Nanobody variants against ketohydroxyglutarate aldolase

The target was ketohydroxyglutarate aldolase from the Terrabacteria group.

Target sequence: MEDIGVIVTVDDAYLTRIAEVSAALRANGMHIDQALDDIGVITGSIAGTDSRSLANVEGVKAVEPERSFQLPPSDSPIQ

Starting nanobody, numbered sequentially along the chain: EVQLVESGGGLVQPGGSLRLSCAASGFTFSDNPMGWFRQAPGQEREFVALIGVNPSDTDYEDSAKGRFTISRDNAKNTVYLQMNSLKPEDTGVYFCAAYVYDSSTNIVKTYWGQGTQVTVSS

The predicted pose of the binder on its target:
Amino acid sequence: MEDIGVIVTVDDAYLTRIAEVSAALRANGMHIDQALDDIGVITGSIAGTDSRSLANVEGVKAVEPERSFQLPPSDSPIQ
Amino acid sequence: EVQLVESGGGLVQPGGSLRLSCAASGFTFSDNPMGWFRQAPGQEREFVALIGVNPSDTDYEDSAKGRFTISRDNAKNTVYLQMNSLKPEDTGVYFCAAYVYDSSTNIVKTYWGQGTQVTVSS
Repeated sequence: MEDIGVIVTVDDAYLTRIAEVSAALRANGMHIDQALDDIGVITGSIAGTDSRSLANVEGVKAVEPERSFQLPPSDSPIQ
Repeated sequence: EVQLVESGGGLVQPGGSLRLSCAASGFTFSDNPMGWFRQAPGQEREFVALIGVNPSDTDYEDSAKGRFTISRDNAKNTVYLQMNSLKPEDTGVYFCAAYVYDSSTNIVKTYWGQGTQVTVSS
């Protein structure tokens, strides 16, 4: 039961209703960290087995794993 | 057809209590999360509370914590919002929400009731 970080992009038509989209994401298992109203992005976490269901929620344009832009930390300290 | 009918609103003084009810039909109530929102005139709908399929799975907006309690009765297809210590800023139309998969669009859609008015005024 491993949670993953996710970044949800809100459909342009729903940008004035982000609170409604956020609640729908919570209802579908997402734990919300931030809702960034200005750019239409909602961040948080979800069980990895459930992350695909978020893409089918009304008002969601895209769902991506947060780790898709994480830099690797290991290249310096140990050679 | 999904239908949500809110009731229990009214006029109450600050510090008072109200219990809202939302009767649901047209879907399998026990399989779906439910929520409450509120809307003051000229404002967007604001999240108030959410209850999962598991009734102990609840979430509240910050100002509602400790004052409001969401609950559900699956035998009666009804979700409730117990509102205590009401404040004037709680004034608005309260909407019930259901989050139901719509097979015709393949989307989990949010369905809304028509709302019940809550007015908190001294």

All structures and binding outcomes here came from a prediction model, and none was measured.

The first design carried Val108Pro in CDR3. The valine lay against the target's Val57, and its backbone hydrogen-bonded to the backbone of Asn56 and Glu58 on either side. With proline in place, the target was predicted to be engaged worse than by the starting nanobody. Pro108 touched target Asn28, Asn56 and Val57, but both backbone bonds disappeared, as did the contacts of the binder's Ile107 and Thr110. A new bond from binder Asn106 to target Asn56 did not compensate. Proline has no backbone NH to donate, which probably disrupted the pairing of the two chains, and valine stayed.

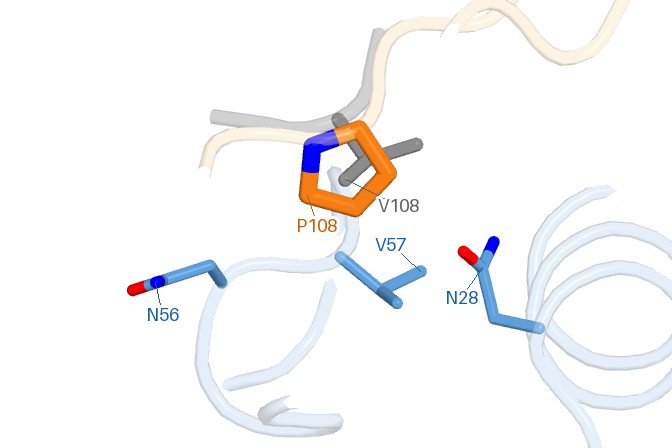
Val108Pro beside target Asn28, Asn56 and Val57, with the old side chain gray, the new one orange and target residues blue. These views use one predicted model apiece and draw its polar contacts as dashes; the text counts only contacts that most of the models share.

Next came Gly52Gln in CDR2, where the glycine had no lasting contact with the target. The model estimated that this replacement boosted binding. Gln52 hydrogen-bonded to the backbone of target Arg26 and rested against Ala27, so its side chain apparently spanned a gap to the target helix that glycine had left open. This became the best design so far.

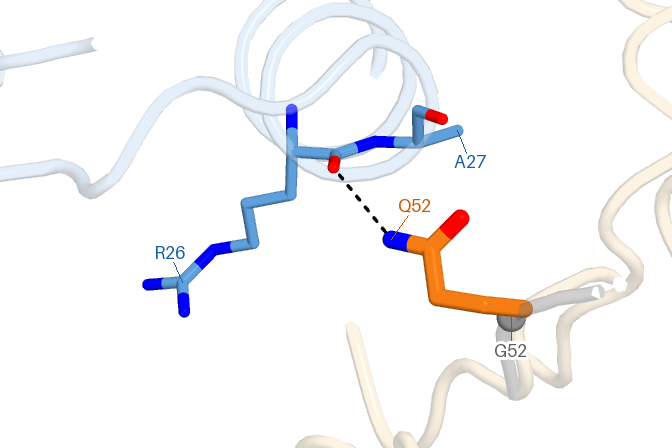
Gly52Gln with target Arg26 and Ala27.

Tyr99Phe removed the hydroxyl from a CDR3 ring that lay across Ala23, Ala24 and Ala27 of that helix. Predicted affinity was severely compromised, and tyrosine was kept. Phenylalanine covered the same alanines. Elsewhere, binder Phe37 lost target Ala19, while binder Asp59 and Val108 picked up target Arg26 and Val57, respectively. These shifts hardly explained so large a drop, though the result suggested that the hydroxyl mattered.

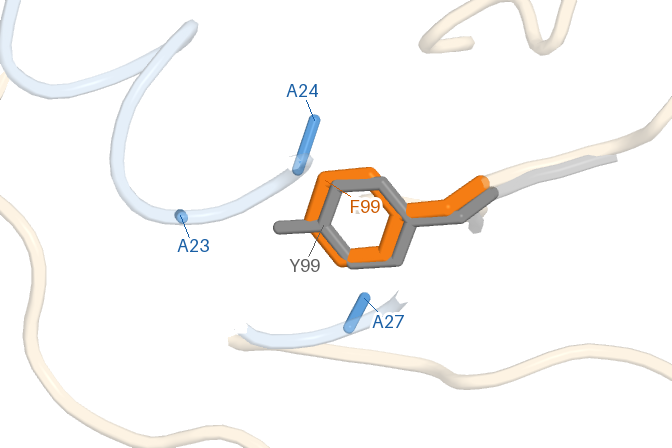
Tyr99Phe over target Ala23, Ala24 and Ala27.

Tyr101Arg + Ser103Arg changed two CDR3 residues that had no steady hold on the target. With both arginines present, the modelled engagement was better than for the best design so far, and the pair was carried forward. Arg101 only grazed target Asn56, Arg103 found no regular partner, and binder Lys109 came to rest on target Glu58. Extra positive charge may have suited this acidic target, but the design could not show which replacement was responsible.

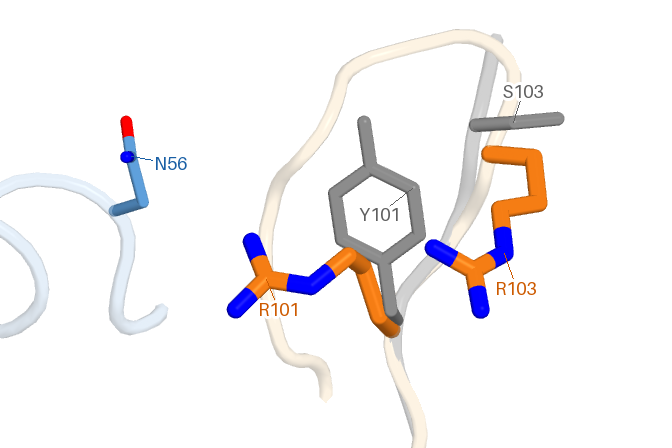
Tyr101Arg + Ser103Arg with target Asn56.

Ile107Val shortened a CDR3 side chain that leaned on target Asn56 and Glu58. By the model's estimate, binding was essentially unchanged. Valine kept the Glu58 contact and gave up Asn56, which implied that the latter was worth little at this position. Isoleucine remained.

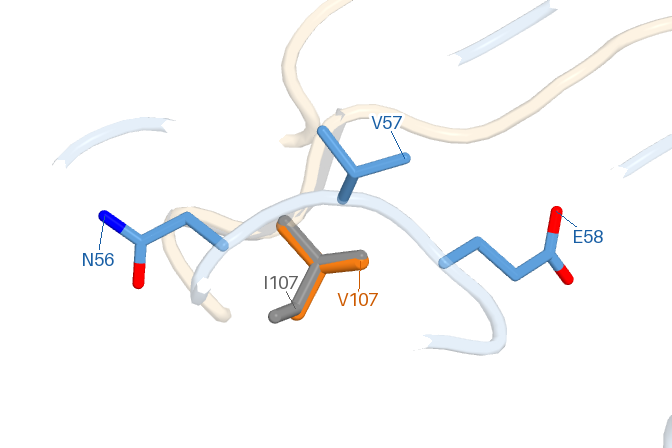
Ile107Val alongside target Asn56, Val57 and Glu58.

In Asp59Glu + Tyr99Ala, the CDR2 aspartate had been just brushing target Arg26, and the tyrosine had covered the helix alanines. Computed affinity fell steeply, so neither replacement was adopted. Glu59 formed a salt bridge with Arg26, but Ala99 reached only target Ala24. In the binder's framework, Phe37 and Phe47 lost target Glu20 and Ala23, respectively, and binder Glu44 ended up near the like charge of target Asp37. Losing the ring was a plausible cause, given the earlier sensitivity of position 99, although the two replacements were not tested separately.

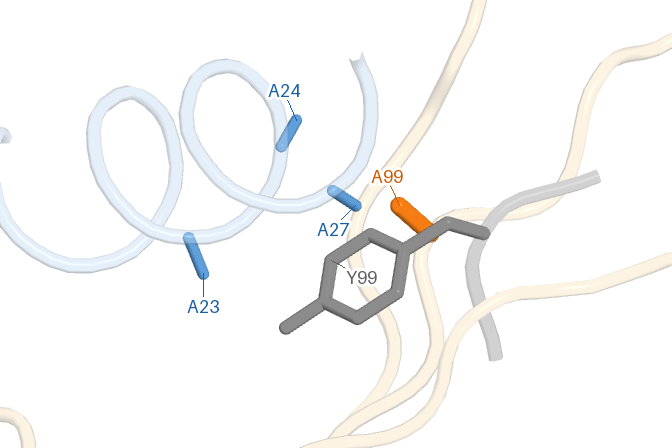
Tyr99Ala facing target Ala23, Ala24 and Ala27.

Val108Leu lengthened the residue whose backbone paired with target Asn56 and Glu58. With leucine there, the nanobody was predicted to engage the target better than the best design so far. Leu108 preserved both backbone bonds and settled against target Asn28 and Val57. Binder Arg101 now hydrogen-bonded to Asn28 and to the backbone of Asn56, while binder Lys109 left Glu58. The larger side chain probably filled the space more fully without disturbing the pairing, and it was carried forward.

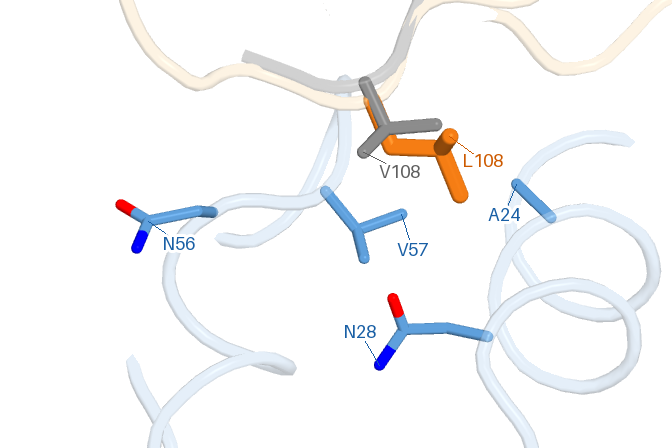
Val108Leu among target Ala24, Asn28, Asn56 and Val57.

Arg101Tyr restored the starting residue where arginine was bonding to target Asn28 and the Asn56 backbone. The model estimated that this diminished binding. Tyrosine still bonded to Asn28 but no longer to Asn56. Arginine, long and rich in hydrogen-bond donors, seemed better able to bridge the two. It therefore had value of its own, at least alongside Leu108, and it stayed.

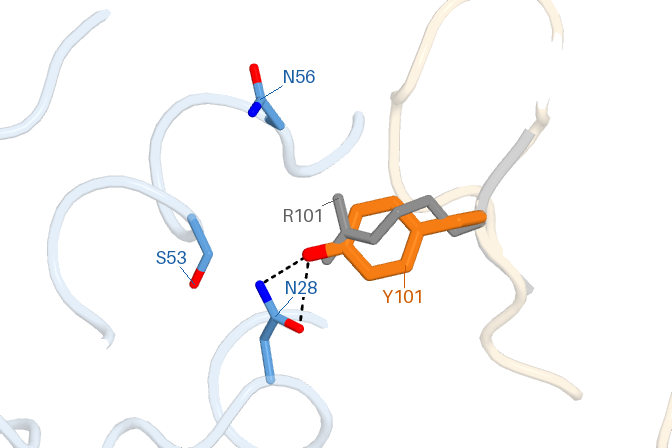
Arg101Tyr near target Asn28, Ser53 and Asn56.

Ile107Met put a flexible, unbranched side chain where isoleucine touched target Asn56 and Glu58. Predicted affinity was about the same. Methionine kept both contacts and added target Val57, so extra surface here apparently brought no net benefit. The best design so far stood.

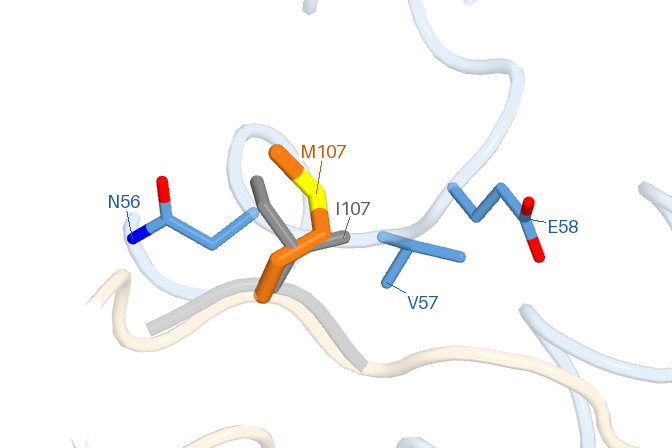
Ile107Met alongside target Asn56, Val57 and Glu58.

Tyr99Val exchanged the ring on target Ala23, Ala24 and Ala27 for a small branched group. With valine in place, the modelled hold on the target was far worse, and the replacement was dropped. Valine still touched those alanines, and binder Gln52 and Lys109 gained contacts. However, binder Phe37 lost target Ala19 and Glu20, binder Phe47 lost Ala23, and binder Glu44 again approached target Asp37. Tyrosine may have helped seat the framework on the helix, since every replacement at 99 had come with some loss of Phe37 contact.

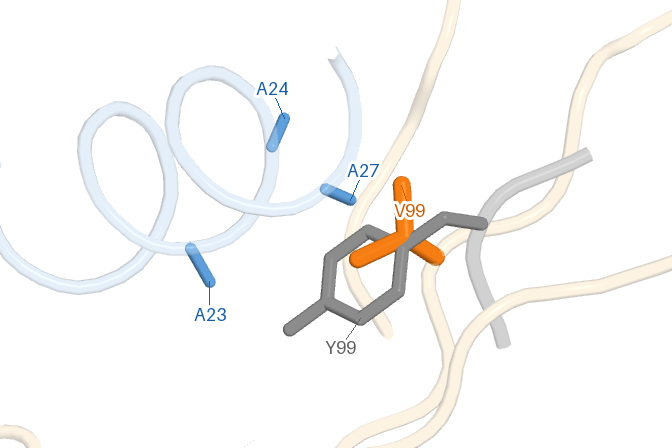
Tyr99Val over target Ala23, Ala24 and Ala27.

Gln52Gly + Tyr99Phe altered both the glutamine bonded to the backbone of target Arg26 and the tyrosine on the helix alanines. The model judged binding to be greatly diminished. Gly52 had no stable contact, and although Phe99 stayed on the alanines, binder Phe37 lost target Ala19 and binder Arg101 lost its bond to target Asn56. This agreed with the earlier single replacements, which had favored glutamine and tyrosine, so both were retained.

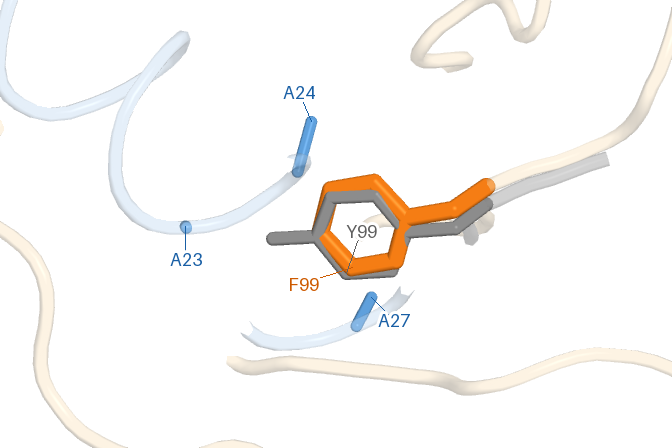
Tyr99Phe against target Ala23, Ala24 and Ala27.

Arg101Lys + Leu108Pro replaced the arginine bridging target Asn28 and Asn56, together with the leucine that touched target Asn28 and Val57 and paired with Asn56 and Glu58. Expected affinity was badly compromised, and neither was kept. Lys101 merely skimmed target Asn28 and Ser53. Pro108 touched Asn28, Asn56 and Val57 without the backbone bonds, and binder Ile107 and Thr110 lost their contacts as they had with the earlier proline. Broken pairing probably contributed, but the share due to lysine could not be separated.

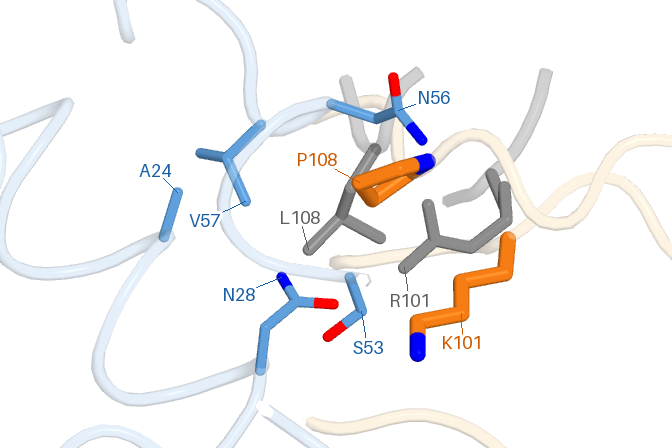
Arg101Lys + Leu108Pro with target Ala24, Asn28, Ser53, Asn56 and Val57.

Thr110Phe placed an aromatic ring on a CDR3 residue whose backbone hydrogen-bonded to target Glu58. With this replacement, the target was predicted to be engaged far worse than by the best design so far. Yet the bond survived, the ring touched target Tyr14, Glu20, Val21, Ala24 and Glu58, and binder Trp112 gained a hydrogen bond to Glu20. The contacts did not account for the result, though fitting in the bulky ring may have strained the interface. Threonine stayed.

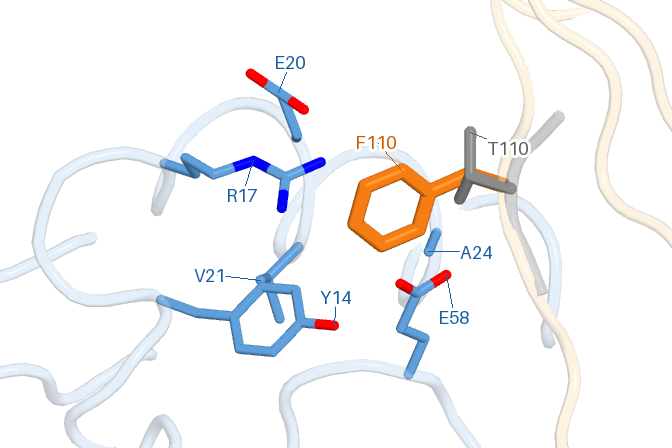
Thr110Phe among target Tyr14, Arg17, Glu20, Val21, Ala24 and Glu58.

Ile107Val was then tried with Leu108 as its neighbor, the isoleucine still resting on target Asn56 and Glu58. The model found no appreciable change in binding. Valine again touched only Glu58, reinforcing the impression of a tolerant position, and isoleucine was left in place.

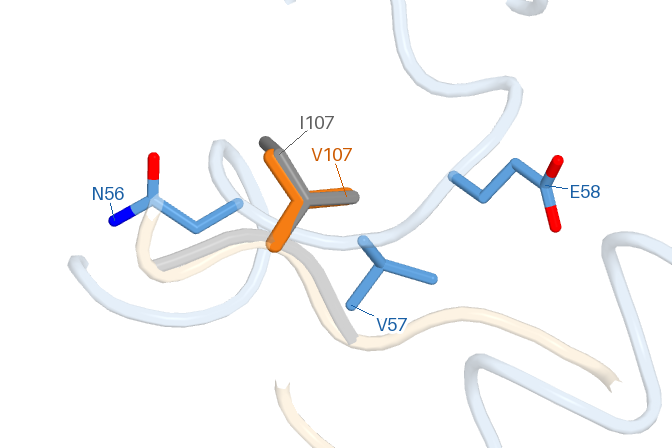
Ile107Val next to target Asn56, Val57 and Glu58.

Pro33Phe enlarged a CDR1 residue that sat against target Ala27. Predicted affinity dropped sharply, and the design was set aside. The model could not place the nanobody on the target reliably, so no new contacts could be read. One possibility was that the ring needed more room than the helix allowed.

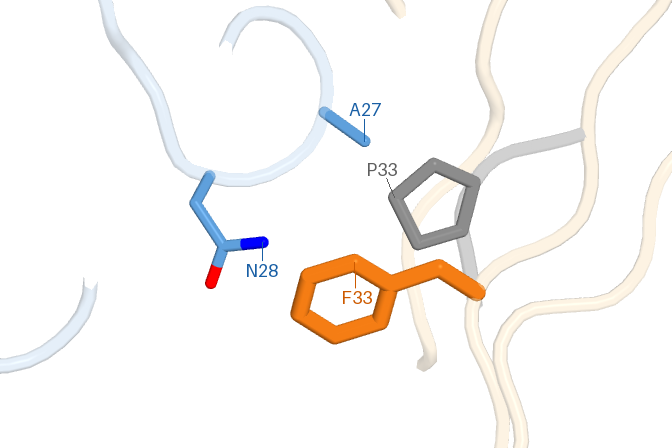
Pro33Phe with target Ala27 and Asn28.

Pro33Ile put a branched aliphatic residue at the same spot against target Ala27. With isoleucine there, computed engagement was far poorer than for the best design so far, and the binding arrangement was again uncertain. The two results suggested that proline's compactness, its restraint on the loop backbone, or both were needed. Proline was kept.

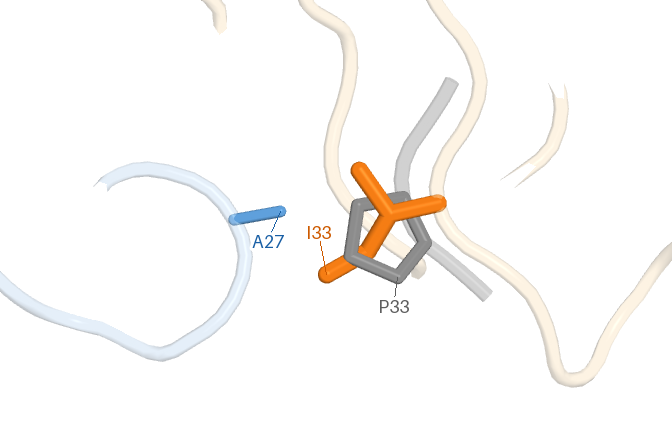
Pro33Ile with target Ala27.

Asn106Thr + Thr110Asn changed a CDR3 asparagine in glancing contact with target Asn56 and the threonine whose backbone bonded to target Glu58. The model estimated a large loss of binding, and the pair was not adopted. Thr106 still only grazed Asn56, while Asn110 lost the bond and scarcely reached Glu58. Binder Arg45 gained a salt bridge with target Glu20. The lost bond might have contributed, but neither replacement was isolated, and Phe110 had fared badly with that bond intact, so threonine's shape may also have mattered.

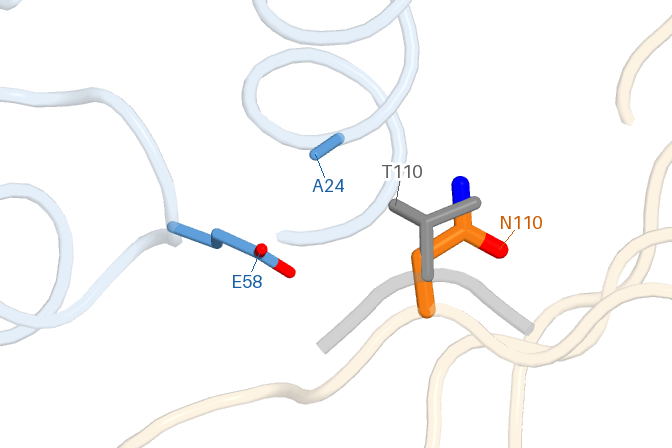
Thr110Asn near target Ala24 and Glu58.

The best design overall carried Gly52Gln + Tyr101Arg + Ser103Arg + Val108Leu. It was predicted to bind far better than the starting nanobody, with a confidently modelled interface.

Its sequence: EVQLVESGGGLVQPGGSLRLSCAASGFTFSDNPMGWFRQAPGQEREFVALIQVNPSDTDYEDSAKGRFTISRDNAKNTVYLQMNSLKPEDTGVYFCAAYVRDRSTNILKTYWGQGTQVTVSS

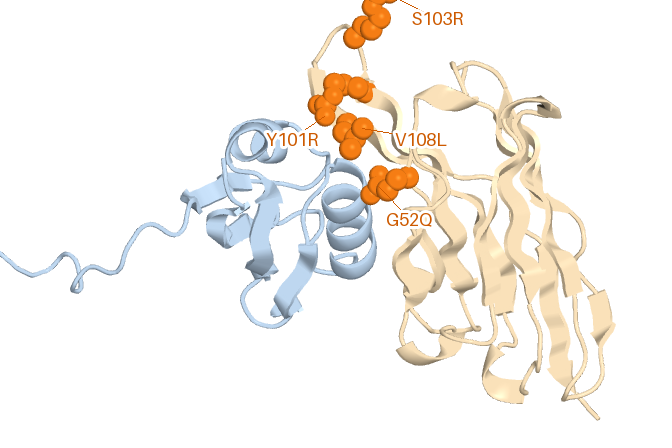
The whole final complex, with the target pale blue, the binder pale orange and the side chains that differ from the start as orange spheres.

Taken together, the predictions favored a binder that covered the target's helical face from Ala19 to Asn28 while pairing with the backbone from Asn56 to Glu58. On the helix, they favored the binder's compact Pro33, a tyrosine specifically at 99 over the alanines, and a glutamine at 52 to reach the backbone of target Arg26. The binder's Phe37, Phe47, Leu50 and Trp112 supplied further hydrophobic packing, although they were never varied.

Along the second stretch, the predictions favored binder Leu108, which combined side-chain packing with backbone pairing, Arg101 to link target Asn28 and Asn56, and a small threonine at 110. Binder position 107 accepted isoleucine, valine or methionine about equally, and Arg103 came along without any separate evidence of benefit. The model disfavored proline at 108, phenylalanine at 110, larger residues at 33 and every tested substitute for Tyr99, even where a replacement touched as much of the target as before, or more.